# Side-chain replacements in a minibinder against a DUF2442 protein

The target was a DUF2442 domain-containing protein from Sulfuricurvum sp.

Target sequence: MKLKEAQNISGYKFLFIFENGEKKEANIEPLISQYISKDETNTAHVDEEWGCLEFKNGSVDIEPKTLYTFVKSV

Starting binder: SEEEEAVEEVLSKMTPEMKIFLALVIKRIGLEVFIKFAVKLYREDSEKEVEEILSTVFKKLRSIKYASHGGASKEEIQAKIDELADFIKAVA

Co-folded model of the target and the binder:
Amino acid sequence: MKLKEAQNISGYKFLFIFENGEKKEANIEPLISQYISKDETNTAHVDEEWGCLEFKNGSVDIEPKTLYTFVKSV
Amino acid sequence: SEEEEAVEEVLSKMTPEMKIFLALVIKRIGLEVFIKFAVKLYREDSEKEVEEILSTVFKKLRSIKYASHGGASKEEIQAKIDELADFIKAVA
């Protein structure tokens, strides 16, 4: 499931909108804190080609199926 | 040395998994070509140009990673490696 939109709420907490219209708020610290500090979470954006969440100019990304699976489990 | 610093600057921007896929590309192009690429970026005055080149590298590495995770054929994965190899050679 591809990601359509992502909004950083605070720290590692985001509001996600997926291509199927689902909206989900989730704390993604477990997925990215090894690579992304709280100061860097504002570099988040959605890559339109892959529908992945990326940070720091694309140097860190979360695969769409990984993000969707994680968000559904919380 | 400048070469060591340039290479470290590029590598410092990558996750361990991305470095694994980068290593496959370096194997294809040779370390000398990769060093030239890194030095060219290190010497580039335009921060915007460096960011654009690195963004392209990251997107192409991601393409290799996602193809590999998706079980793409060896031929498809190699074609994606060649695409990034060609890009790096063109920049270097």

All structures and outcomes here are a model's predictions, plausible but never checked by experiment.

## The surface around target W50 and D61

The first mutant combined P16A, K59R and Y66F. Binder P16 had rested on target Y35, and K59 had paired with target D47. Y66 had lain against target W50, C52, D61, E63 and P64, hydrogen-bonding to D61. The predicted effect on binding was strongly unfavorable, and no reliable pose emerged. Losing the tyrosine hydroxyl may have mattered, but no replacement was tested alone.

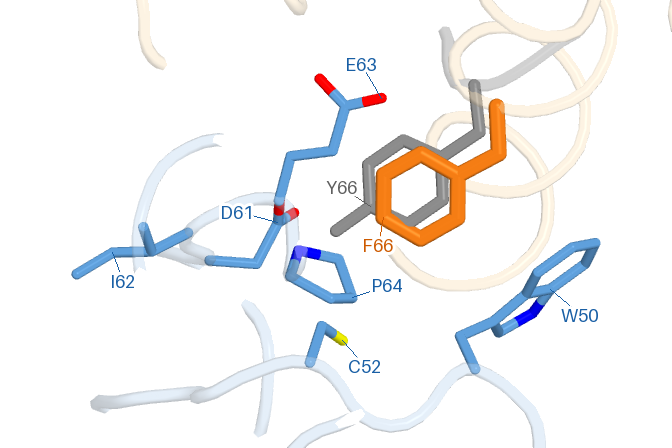
Y66F beside target W50, D61 and P64, with the old side chain gray, the new one orange and target residues blue. Here and below, any dashes link polar atoms that lie close in one sampled model; the description keeps to bonds found in a majority of the models.

Next came M18L, F58N and Y66N. Binder M18 had grazed target S59, F58 had covered target G58 and S59, and Y66 had its broad patch. The binder was predicted to hold on far more loosely than the running best, still the starting design. It could not be placed confidently, perhaps because asparagines replaced so much aromatic surface.

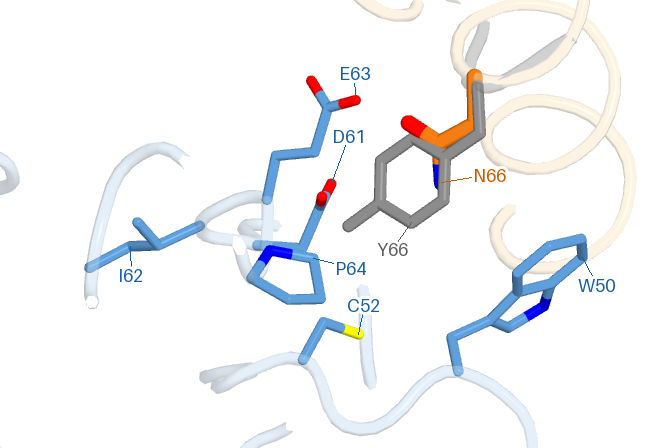
Y66N laid onto the earlier design's pose, near target W50, D61 and P64.

R62Y replaced a helix 4 arginine that had formed salt bridges with target D47 and E54, leaned on W50, C52 and D61, and hydrogen-bonded to the G58 backbone. The prediction was a large loss of affinity, with no dependable pose. A neutral ring probably could not satisfy that acidic site.

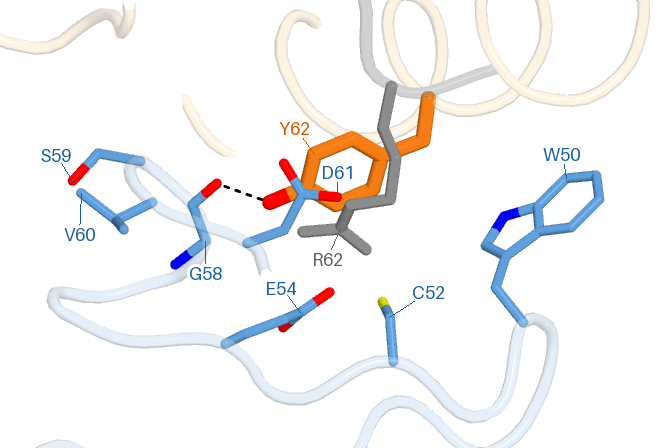
R62Y among target W50, C52, E54 and D61.

E32R and S63A changed a helix 3 glutamate with no lasting target contact and a serine that brushed target W50. The computed effect on binding was neutral, so neither was kept. R32 stayed out of contact and A63 still brushed W50, suggesting the serine hydroxyl contributed little.

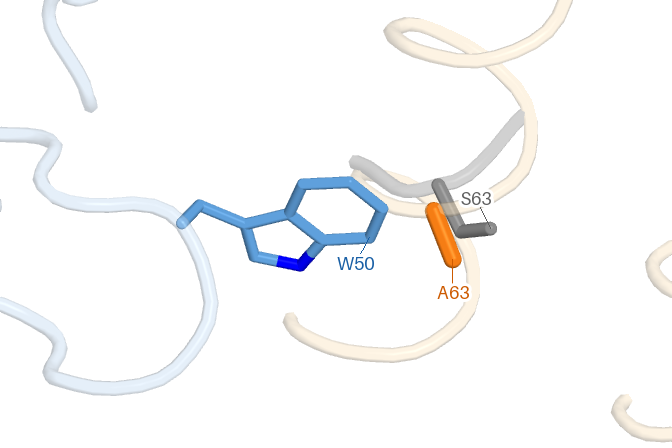
S63A next to target W50.

M18Q and S63E altered the light contacts with target S59 and W50, respectively. This mutant was expected to bind more loosely than the running best. Q18 hydrogen-bonded to the S59 backbone, but E63 sat near target E49, and binder R62 lost its bond to G58. Repulsion between the glutamates may have outweighed the new bond.

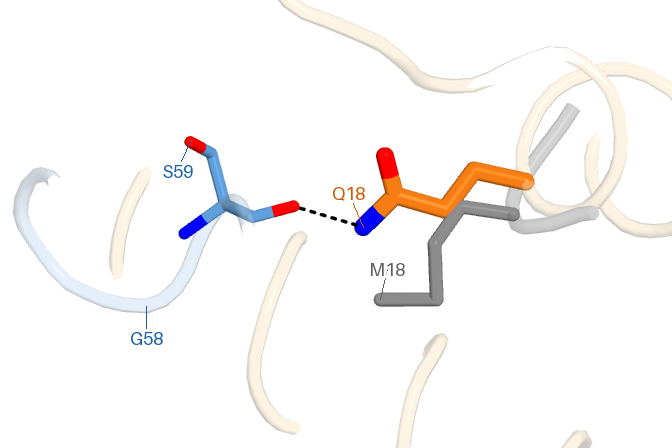
M18Q beside target G58 and S59.

## The target's N57 loop and the E63–K65 edge

F58Y added a hydroxyl to the ring lying over target G58 and S59. Predicted affinity was about unchanged, and F58 stayed. Tyrosine covered the same residues, while binder S63 settled against W50. The hydroxyl apparently found no useful partner.

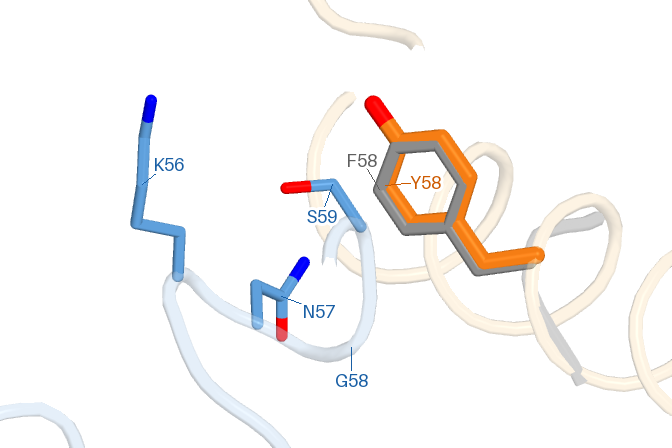
F58Y near target N57, G58 and S59.

E51Q and G70D came together. Binder E51 had bonded to target N57 through its own backbone, and G70 had made no steady contact. The modelled effect on binding was favorable, making this the running best. Q51 kept the backbone bond and added a side-chain bond to N57. D70 paired with target K65, despite lying near acidic E63. Binder S63 and H69 also packed against target W50 and E63, respectively. Either replacement could have supplied the gain.

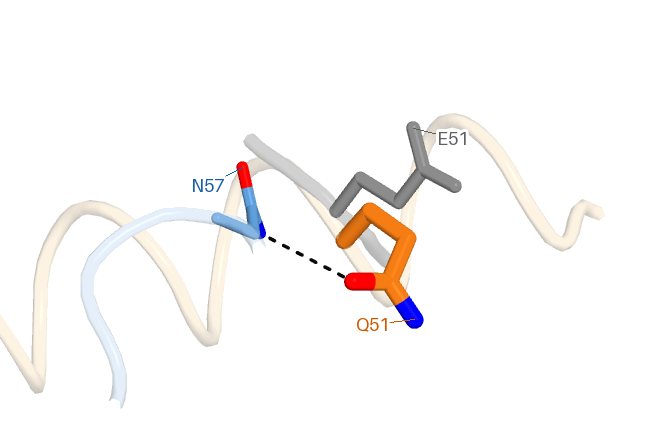
E51Q beside target N57.

## Away from the contact surface

Y42R in helix 3 joined T56I and V57I in helix 4, all at positions without steady target contacts. The binder was predicted to grip more tightly than the running best, and all three were carried forward. The new residues also stayed off the target, so contacts did not explain the result. Better packing within the binder was one possibility.

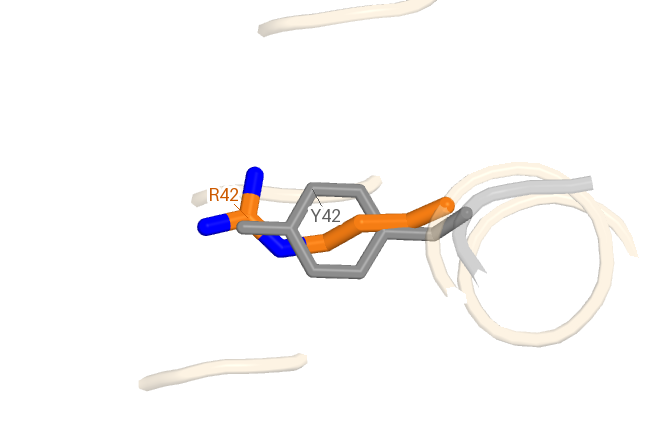
Y42R, with no target residue close enough to draw.

## Along helix 4 and its neighbor, helix 2

H69S shortened a histidine that had both hydrogen-bonded to and packed against target E63. The model predicted a large drop in affinity. Serine bonded to target E63 and K65 but lost the packing, and binder M18 slipped from S59, on which it had come to rest. Extra hydrogen bonds apparently could not replace the ring's fit.

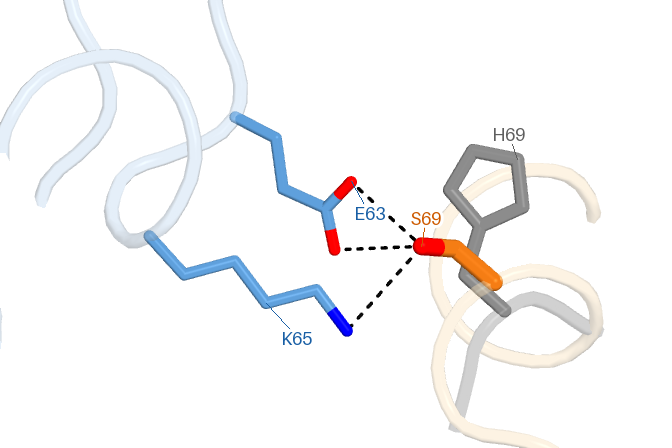
H69S near target E63 and K65.

P16L, M18L and S63F replaced residues resting on target Y35, S59 and W50, respectively. The computed effect on binding was strongly unfavorable. Both leucines only skimmed the target. F63 lay on W50 and binder T15 reached V60, but R62 lost its W50 contact and G58 bond. The phenylalanine may have crowded that arginine, though the leucines could share the blame.

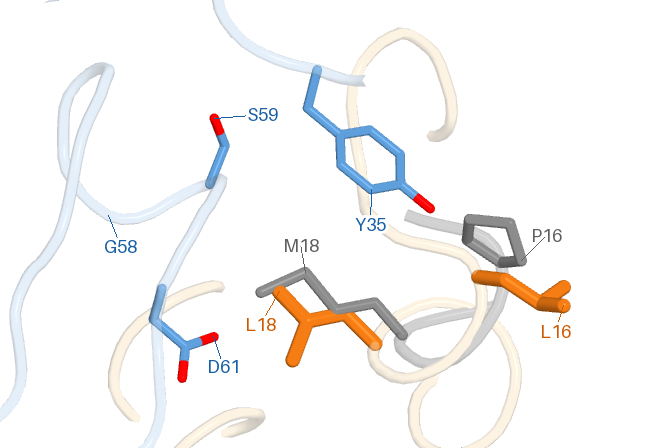
M18L and P16L near target Y35, G58, S59 and D61.

R62L revisited the arginine bridging target D47 and E54 beside W50. The mutant was predicted to hold on much more weakly than the running best, and no trustworthy pose was found. As with tyrosine, hydrophobic surface seemed no substitute for arginine's charge and reach.

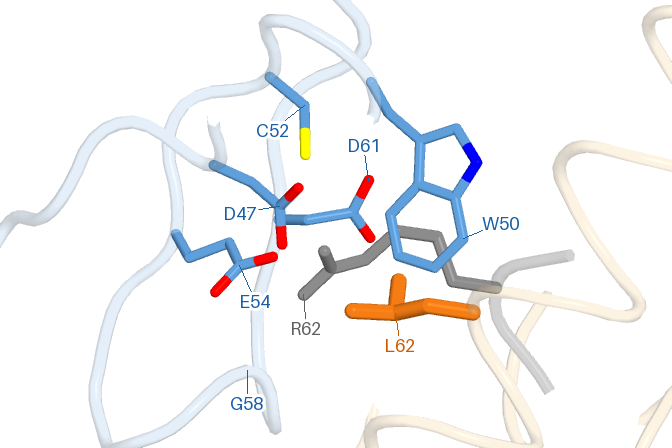
R62L among target D47, W50, E54 and D61.

H69R put a longer, positive side chain where histidine had met target E63. The predicted outcome was a steep loss of affinity. R69 made a salt bridge with E63, but binder Y66 lost its packing on D61 and P64. Binder E17 also approached target E63, while D70 moved away from it. The new pair probably came at the expense of the surrounding fit.

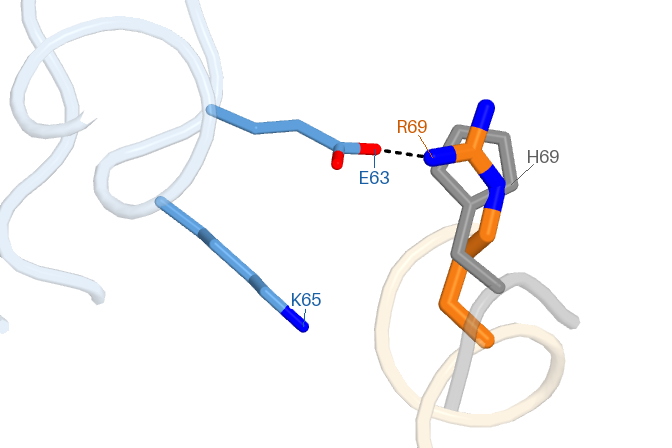
R69 in place of H69, near target E63 and K65.

M18I and S55E changed the methionine on target S59 and a serine just reaching target N57. The modelled effect on binding was very unfavorable. I18 lost steady contact, and although E55 packed on N57, binder Q51 lost its bonds there. An acid may also have been unwelcome so near target D47 and E54.

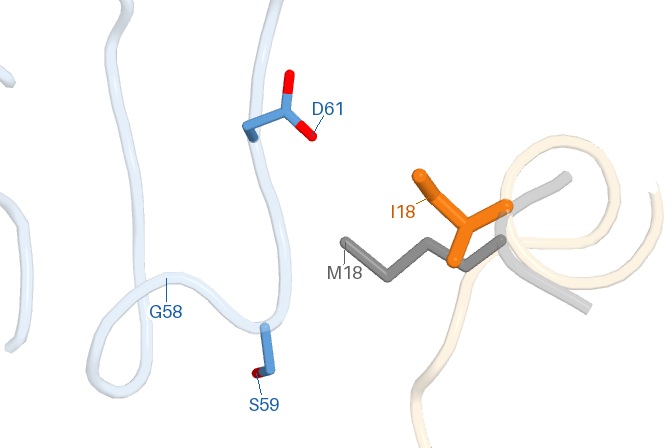
M18I near target G58, S59 and D61.

Q51M and H69D replaced the hydrogen-bond partners of target N57 and E63. The binder was expected to hold far more loosely than the running best. M51 merely packed on N57, and D69 pressed its negative charge against E63. Lost bonds and repulsion probably both contributed.

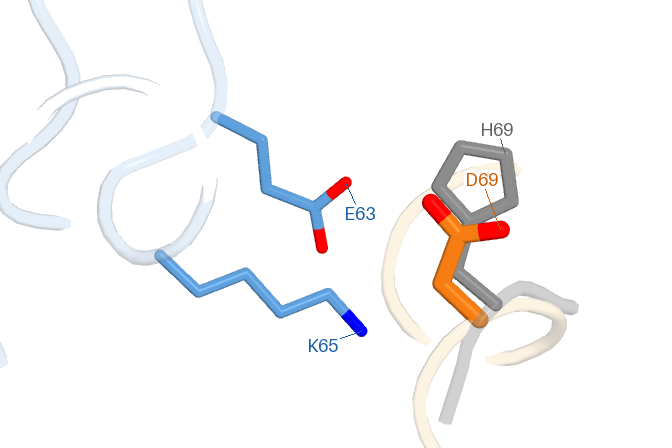
H69D beside target E63 and K65.

## Around target D47, E54 and N57

S55R lengthened the serine that had grazed target N57. The prediction was a gain of affinity, and this mutant became the running best. R55 formed salt bridges with target D47 and E54, packed on N57 and bonded to its backbone. Binder K59 also paired with target E49. Arginine seemed to suit the site by reaching both the acids and the loop.

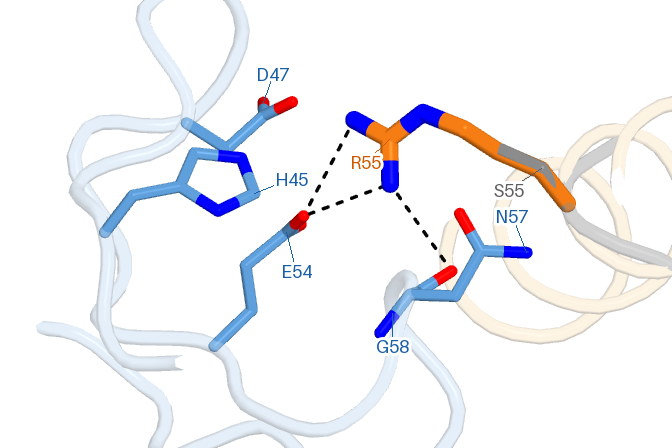
S55R among target D47, E54 and N57.

M18Q, Q51H and R55K changed the methionine on target S59, the glutamine bonded to N57 and that new arginine. The predicted effect on binding was strongly unfavorable. Q18 bonded to the S59 backbone, and H51 kept the N57 bonds while adding packing. K55, however, lost the salt bridges and hardly reached N57, and binder K59 left target E49 and W50. Lysine's shorter reach was a plausible cause, though it was not isolated.

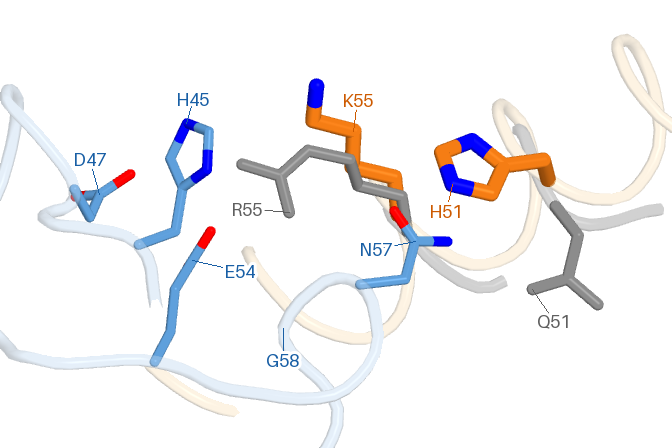
R55K and Q51H near target D47, E54 and N57.

## The complete interface

The best design carried Y42R, E51Q, S55R, T56I, V57I and G70D. It had a confidently modelled interface and was predicted to bind far better than the start.

Its sequence: SEEEEAVEEVLSKMTPEMKIFLALVIKRIGLEVFIKFAVKLRREDSEKEVQEILRIIFKKLRSIKYASHDGASKEEIQAKIDELADFIKAVA

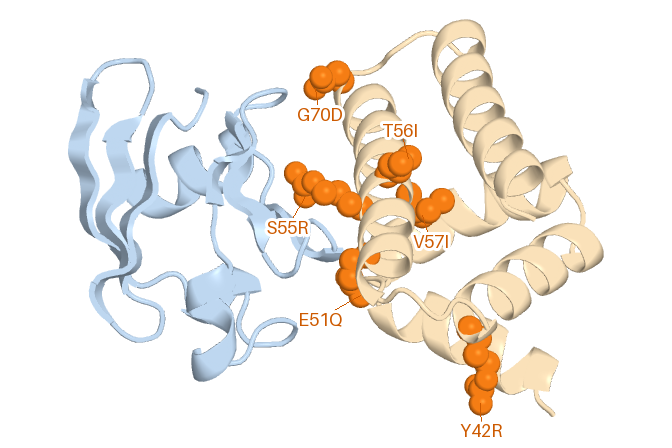
The final complex, with the target pale blue, the binder pale orange and side chains that differ from the start as orange spheres.

The predictions favored a helix 4 that presented positive charge to the target's acids: R55 and R62 toward D47 and E54, K59 toward D47 and E49, and binder K65 toward D61. Single replacements gave the firmest support to the two arginines and to histidine at 69, where neither serine nor arginine matched its fit against target E63.

With less direct evidence, they favored Y66 across the target's W50–P64 patch, an aromatic at 58, a small residue at 63, Q51 bonding to target N57 and D70 facing target K65. Binder T15 and P16 covered target Y35, and M18 rested on S59.

They argued against neutral replacements at 62 and, from combined mutants only, against acids at 55, 63 or 69, lysine at 55 and bulk at 63. A new hydrogen bond or salt bridge was generally a poor trade when it disturbed established contacts.